The target was a HigB family toxin of a type II toxin-antitoxin system from Dyadobacter, possibly one domain of the protein.

Target sequence: MFCSNNREFAHPLDRWYDQALKANWASFSDVKQTCNSVDSIGNALFVFNIGGNKCRLIARILFKKRTLYIRFIGTHKEYDKVNLSKL

Starting nanobody, numbered sequentially along the chain: EVQLVESGGGTVQPGGSLRLSCEVSGTIGEILTLGWDRQAPGKQRELVATIASSGSTIYADSVKGRFAISRDKDKNTVYLEMNNLKPEDTAVYYCDVFTYDPRVNAFGKSWGQGTQVTVSS

Co-folded model of the target and the binder:
């Protein structure tokens, strides 16, 4: 689920995306070294705080396959309404 | 297919000026940012300047006050005006575009082939 305000977070999303493209993530520890405000929420899902906690991004990361799927982008308020079991 | 075509590179003396242009076509979805990266020999690619669709800009500290990024919204063209050029500005300059495609909920980033800028006496 993606909010209509992605333009508001263009610069921080761009920076985050560059970090993810450059990264050679093999574990959650590697992700945290790249993105210090990331949390694991189970089921291979990780929550990133983008733009000083104004934007939440949820991604599924399959470390062995080196694959990242974006499951949610939205404001903190929109994130509070997300049903995580349906991601 | 996304295409980015850079032009305007060349060789100038220290203190000189150049204006880079990049025409962007074939994007899918919404353009979030357009920008310029550079890579000097033996160094990692680094951000030079980025402009968001809102008009908001970001510059690397090393180019602030000397470089200016702008865009032509009608043609999806991005420019980099480089003034007071220094030998350390010598690099290949790459145009880049960052997009969001709402049909597949995916981000994308693409770079051009690059244009050489050389600052030497």
């Amino acid at each position: 689920m993606f909010c209509s305000n992605n333009r508001e977070f263009a610069h921080p999303l761009d920076r985050w995306y560059d970090q993810a493209l450059k990264a050679n993530w093999a574990s959650f520890s590697d992700v945290k070294q790249t993105c210090n405000s990331v949390d694991s929420i189970g089921n291979a899902l990780f929550v990133f705080n983008i733009g000083g906690n104004k934007c939440r991004l949820i991604a599924r990361i399959l470390f062995k396959k080196r694959t990242l799927y974006i499951r949610f982008i939205g404001t903190h308020k929109e994130y509070d309404k997300v049903n995580l079991s349906k991601l | 297919e996304v295409q980015l075509v850079e032009s305007g590179g060349g060789t100038v003396q220290p203190g000189g000026s150049l204006r880079l242009s990049c025409e962007v076509s074939g994007t899918i979805g919404e353009i979030l940012t357009l920008g310029w990266d550079r890579q000097a020999p033996g160094k990692q690619r680094e951000l030079v300047a980025t402009i968001a669709s809102s008009g908001s800009t970001i510059y690397a500290d090393s180019v602030k006050g000397r470089f200016a990024i702008s865009r032509d919204k009608d043609k999806n063209t991005v420019y980099l005006e480089m003034n007071n050029l220094k030998p350390e500005d010598t690099a290949v300059y790459y145009c880049d575009v960052f997009t969001y495609d709402p049909r597949v909920n995916a981000f994308g980033k693409s770079w051009g082939q690059g244009t050489q800028v050389t600052v030497s006496s």

Every structure and outcome here came from a model's prediction, and none was measured in a laboratory.

## Candidate 1: S53→L

The first substitution, S53→L in the binder's CDR2, left the predicted binding about the same. The serine had only grazed the target's R7, and the leucine found no steady partner. The extra hydrophobic bulk apparently had nothing to settle against, and the starting nanobody remained the working design.

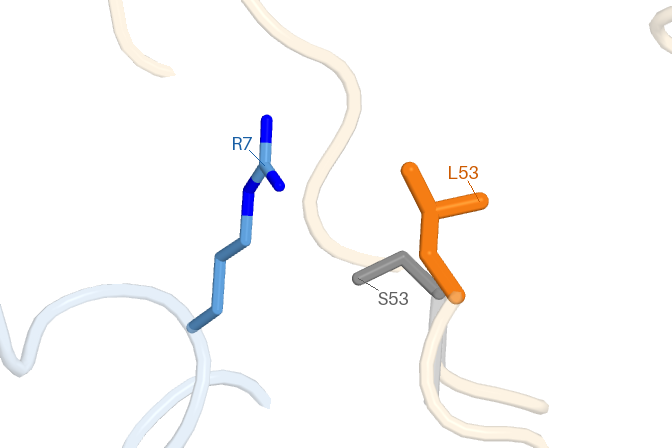
S53→L is shown with the target's R7, the old side chain in gray, the new one in orange and the target in blue. In every panel, a dashed line is a polar contact in that particular model; the text follows the consensus of the predictions, so the two can differ.

## Candidate 2: T33→V

In CDR1, T33→V was predicted to be tolerated, without a gain, and was not kept. Threonine had packed against A10 and D14 in a target helix and hydrogen-bonded to D14. Valine, similar in shape but without the hydroxyl, lost that bond and added packing against H11. The binder's D96 also no longer sat near the like-charged D14, so small gains and losses may have cancelled.

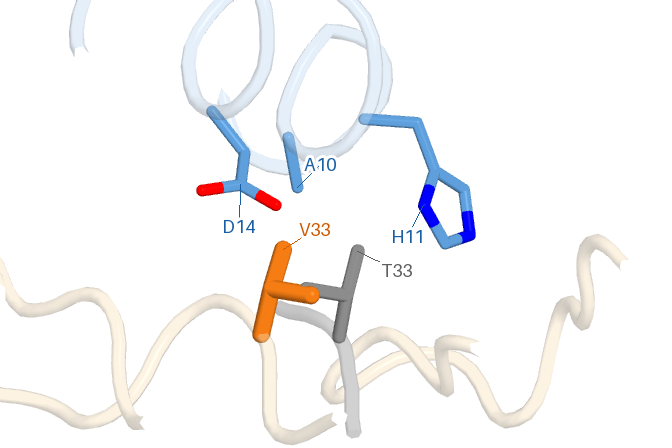
T33→V is shown with the target's A10, H11 and D14.

## Candidate 3: N105→P

With N105→P in CDR3, the nanobody was far more likely to bind, by the model. Asparagine had rested against F2 in a target loop, whereas proline made a backbone-to-backbone hydrogen bond with I70 in a target strand. Its neighbours gained packing too: the binder's Y100 against I70, V104 against Y69 and F107 against L57.

Proline has no amide hydrogen to donate, so the bond would have used its carbonyl. Its ring restricts the backbone, and probably held CDR3 in a shape that fitted the strand. This candidate became the working design.

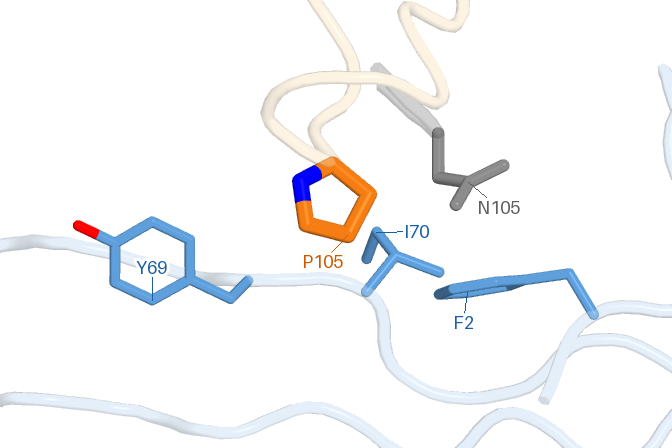
N105→P is shown with the target's F2, Y69 and I70.

## Candidate 4: F98→M

The CDR3 substitution F98→M gave a much poorer predicted binder and was dropped. Phenylalanine had lain against the target's helical residues L13, D14 and Y17, and with methionine the model could not place the nanobody reliably. Methionine is also hydrophobic, so the result suggested that this patch needed the broad, rigid face of the ring as well.

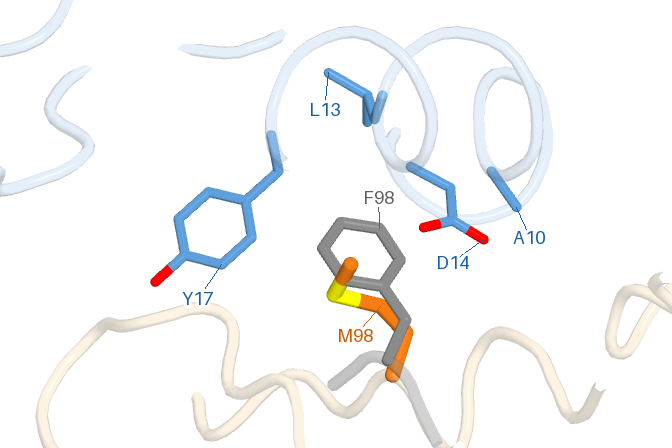
F98→M, laid onto the earlier design's pose, is shown with the target's A10, L13, D14 and Y17.

## Candidate 5: T33→E

Back in CDR1, T33→E had an essentially neutral predicted effect. Glutamate kept the packing against the target's A10 and D14, packed against and hydrogen-bonded to H11, and reached R15 for a salt bridge. The binder's S56 gained a hydrogen bond to H11 as well. However, threonine's bond to D14 gave way to two negative charges close together, which may have offset the gains. T33 stayed.

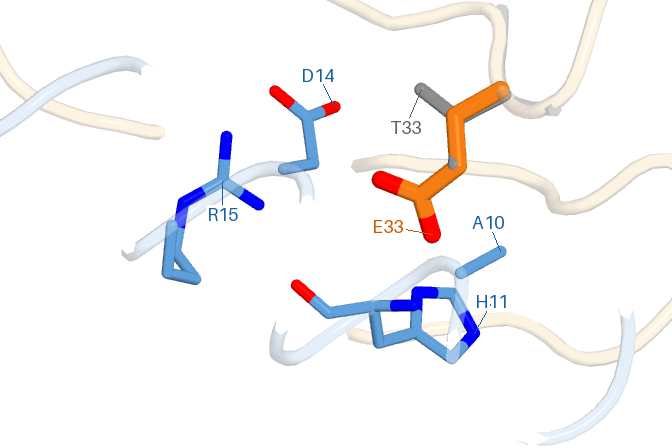
T33→E is shown with the target's A10, H11, D14 and R15.

## Candidate 6: G108→D

The model judged G108→D, in CDR3, about as likely to bind as the working design. Glycine and aspartate each just brushed the target's Y17. The position seemed to have room for a charged side chain but no partner for it, and the glycine was retained.

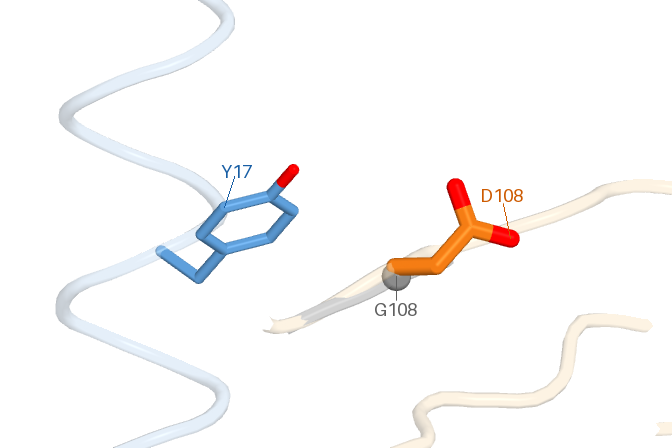
G108→D is shown with the target's Y17.

## Candidate 7: Y100→R

Also in CDR3, Y100→R was predicted to be severely damaging. Tyrosine had packed against the target's I70, while the arginine variant had no dependable docked position. A flexible, charged side chain was probably a poor replacement for an aromatic ring against that nonpolar strand residue. The working design kept Y100.

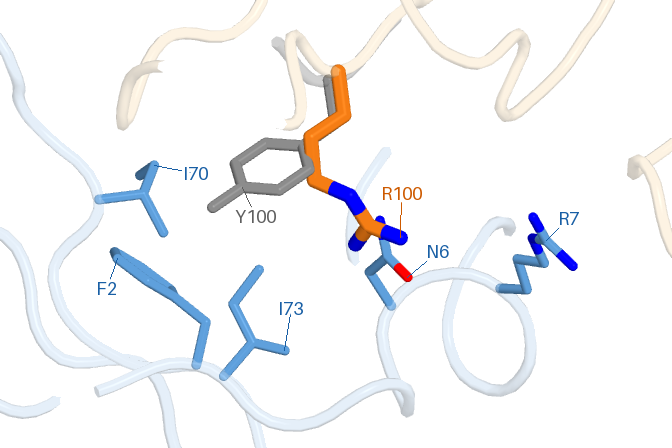
Y100→R, laid onto the earlier design's pose, is shown with the target's F2, N6, R7, I70 and I73.

## Candidate 8: F107→I

For F107→I in CDR3, the predicted effect was strongly negative. Phenylalanine had sat among the target's helical L13, W16 and Y17 and its strand residues L57, I70 and I73, with a backbone hydrogen bond to Y17. With isoleucine, no convincing complex emerged. The shorter, branched side chain presumably could not span this hydrophobic pocket between helix and strands, and it was set aside.

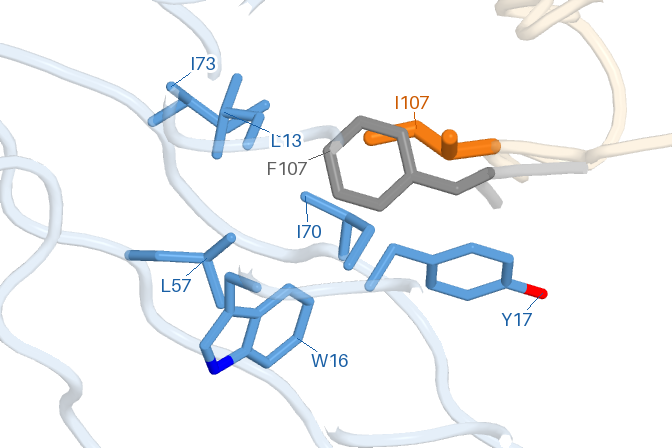
F107→I, laid onto the earlier design's pose, is shown with the target's L13, W16, Y17, L57, I70 and I73.

## Candidate 9: S53→D

In CDR2, S53→D made neither a better nor a poorer predicted binder. Aspartate turned serine's faint contact with the target's R7 into a salt bridge. Charge pairs at the edge of an interface often add little because water competes for both partners, which may have been the case here. The serine stayed.

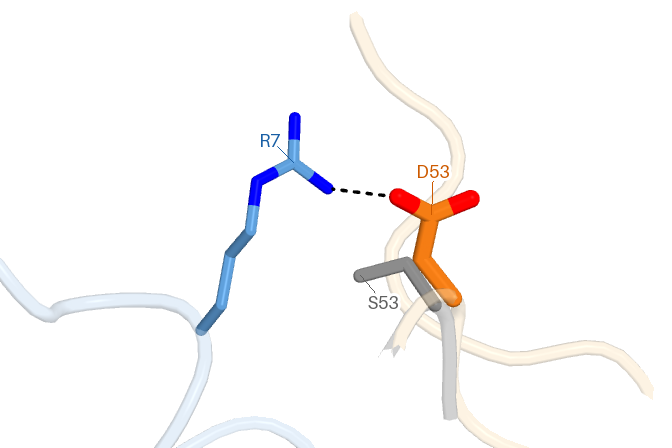
S53→D is shown with the target's R7.

## Candidate 10: I51→L

Predicted binding held level with I51→L in CDR2. Both isomers made only glancing contact with the target's H11, although the binder's S56 gained a hydrogen bond to that histidine. The branching of this side chain seemed to matter little, and the substitution was not carried forward.

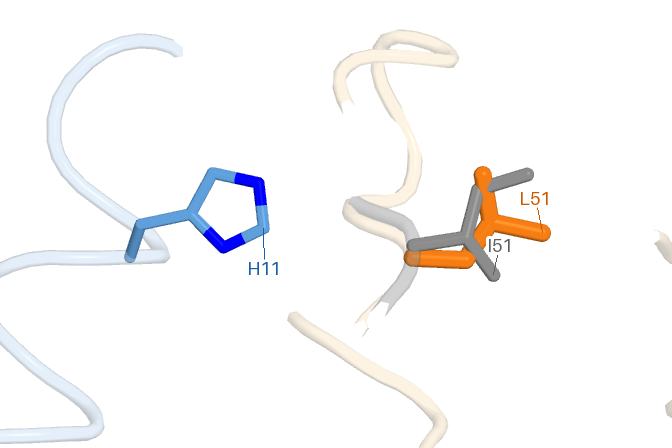
I51→L is shown with the target's H11.

## Candidate 11: V104→P

The CDR3 substitution V104→P made the nanobody less likely to bind, by the model. Valine had packed against the target's Y69, but proline held no lasting contact. The binder's P105 also lost its backbone bond to I70, and Y100 lost its packing there. A second proline in a row probably bent the loop away from the strand, so V104 was retained.

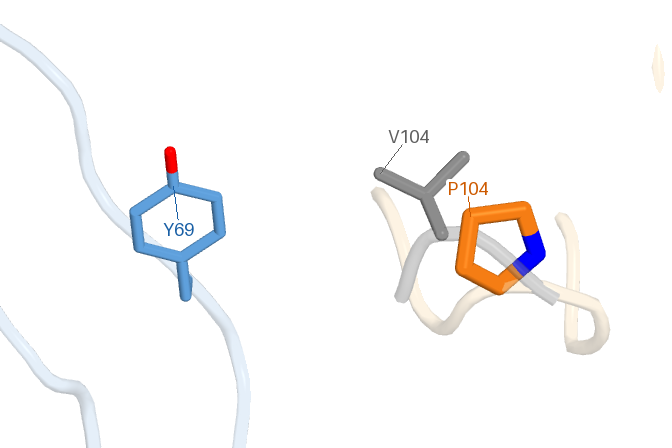
V104→P is shown with the target's Y69.

## Candidate 12: A52→K

A far poorer predicted binder resulted from A52→K in CDR2. Alanine had tucked against the target's H11, and the lysine variant could not be docked with confidence. Such a close approach to the helix probably left no room for a long, charged side chain. The alanine remained.

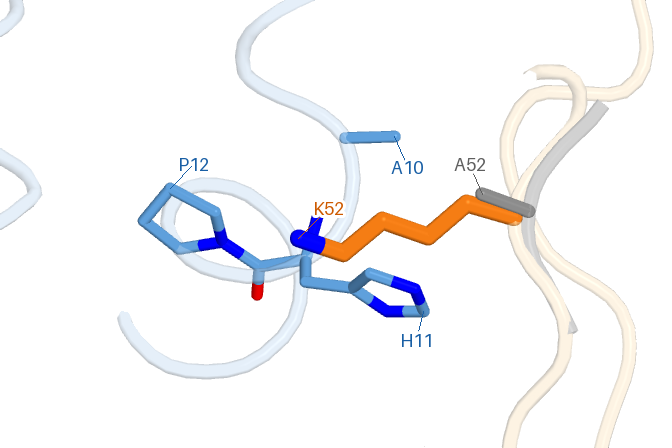
A52→K, laid onto the earlier design's pose, is shown with the target's A10, H11 and P12.

## Candidate 13: F98→H

In CDR3, F98→H was predicted to be highly damaging and was discarded. Where phenylalanine had covered the target's L13, D14 and Y17, histidine left the model without a settled arrangement. Histidine offers a ring, but a smaller and more polar one. Together with methionine, it suggested that the site needed a side chain that was both aromatic and hydrophobic.

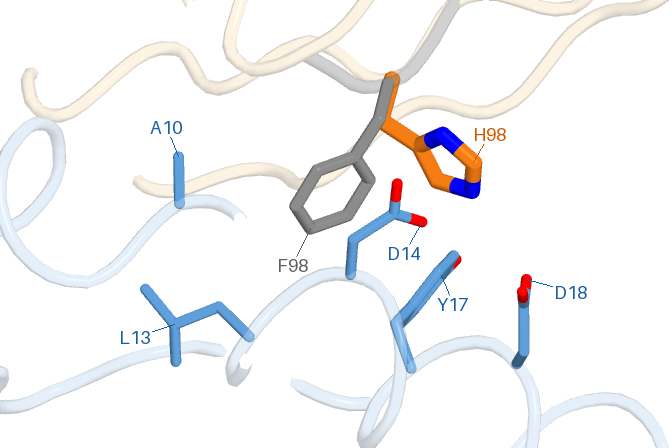
F98→H, laid onto the earlier design's pose, is shown with the target's A10, L13, D14, Y17 and D18.

## Candidate 14: P105→I

The predicted effect of P105→I, in CDR3, was sharply negative. Isoleucine packed against the target's F2 and I70 but lacked proline's backbone bond to I70. The binder's Y100 shifted from I70 to the target's N6, V104 left Y69, and F107 left L57. The contacts that had arrived with proline were gone, suggesting that loop shape mattered more here than hydrophobic surface. P105 stayed.

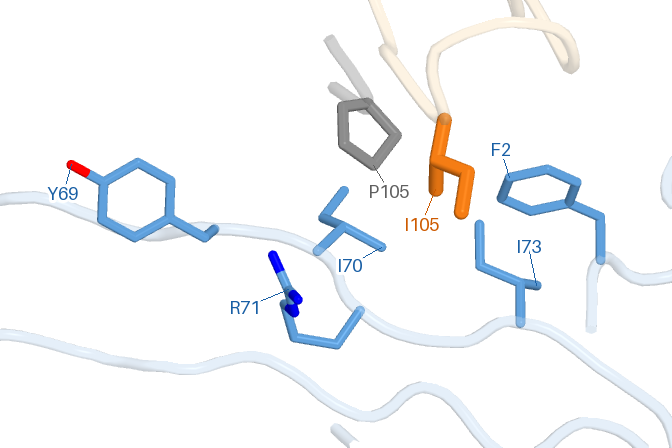
P105→I is shown with the target's F2, Y69, I70, R71 and I73.

## Candidate 15: I58→W

In CDR2, I58→W was predicted to be advantageous. Isoleucine had packed against the target's H11, and tryptophan extended that packing to R15. A broad indole ring suits the flat groups of histidine and arginine, which may explain the gain.

The framework engaged too: the binder's L47 packed against the target's D14 and D18, and R45 formed a backbone hydrogen bond with K22, while the binder's K109 lost its salt bridge to D18. The nanobody seemed to have settled a little differently along the helix. Carrying both P105 and W58, this became the working design.

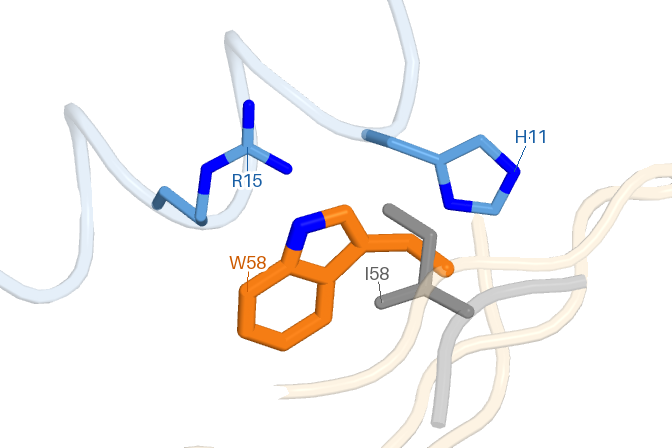
I58→W is shown with the target's H11 and R15.

## Candidate 16: T57→N

Next door in CDR2, T57→N left the modelled likelihood of binding much as it was. Threonine and asparagine alike only skimmed the target's H11. Exchanging one small polar side chain for another offered no new interaction, and the working design was unchanged.

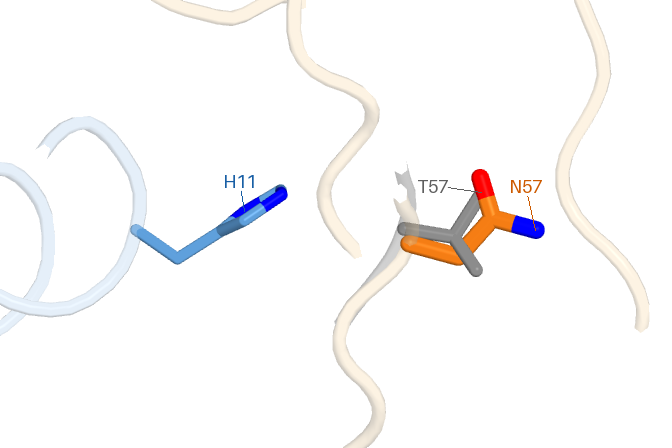
T57→N is shown with the target's H11.

## Candidate 17: L32→D

The model rated L32→D, in CDR1, much less likely to bind. Leucine had packed against the target's F2, and the aspartate variant yielded no trustworthy binding geometry. A carboxylate is costly to strip of water and would gain little beside a phenyl ring, though a disturbance of CDR1 itself was also possible. L32 was kept.

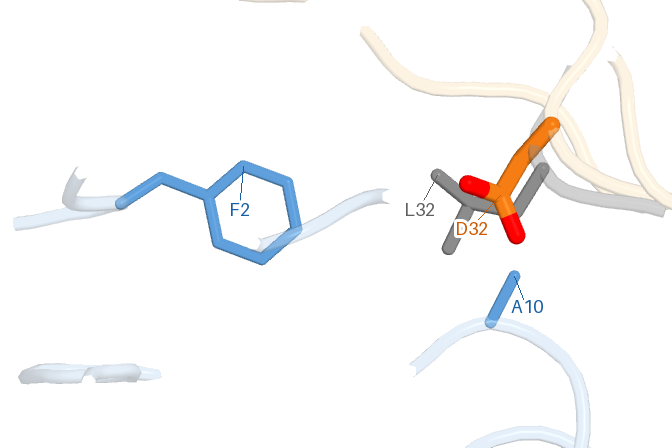
L32→D, laid onto the earlier design's pose, is shown with the target's F2 and A10.

## Candidate 18: P105→E

In CDR3, P105→E produced a poorer predicted binder and was not adopted. Glutamate preserved the backbone bond to the target's I70 and added a salt bridge with R71, yet the binder's Y100 came off I70 and V104 came off Y69. The bond alone was evidently not enough. Asparagine, isoleucine and glutamate all lacked that neighbouring packing, which supported the inference that proline organized the loop.

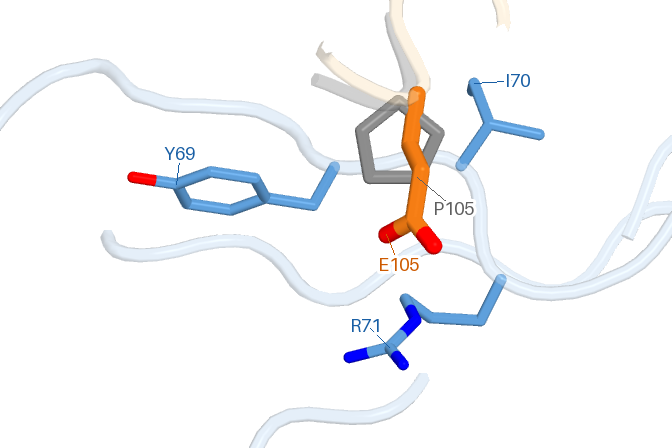
P105→E is shown with the target's Y69, I70 and R71.

## The final design and what the target wanted

The best design combined N105→P and I58→W. It was a far better predicted binder than the starting nanobody, although the model was only moderately confident of its interface.

Final sequence: EVQLVESGGGTVQPGGSLRLSCEVSGTIGEILTLGWDRQAPGKQRELVATIASSGSTWYADSVKGRFAISRDKDKNTVYLEMNNLKPEDTAVYYCDVFTYDPRVPAFGKSWGQGTQVTVSS

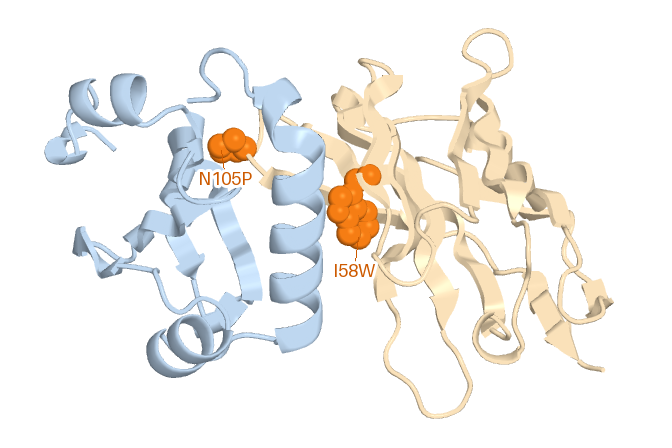
The whole final complex is shown with the target in pale blue, the binder in pale orange and the side chains that differ from the start as orange spheres.

The predictions favored an interface built on the aromatic residues of the binder's CDR3: F107 in the hydrophobic pocket between the target's helix and strands, F98 against L13, D14 and Y17, and Y100 against F2 and I70. They favored proline at binder position 105, with V104 beside it, to bring the loop against the target's Y69 and I70. Elsewhere on the binder, they preferred a nonpolar residue at 32 against the target's F2, a small one at 52 against H11, and a large aromatic at 58 across H11 and R15.

Binder positions 33, 51, 53, 57 and 108 tolerated the substitutions tried but gained nothing from them, and new salt bridges never brought a predicted improvement on their own. The changes to avoid, by the model, were trading phenylalanine at 98 or 107 for smaller or more flexible side chains, placing a charge at 32, 52 or 100, and removing P105 or putting a second proline just before it.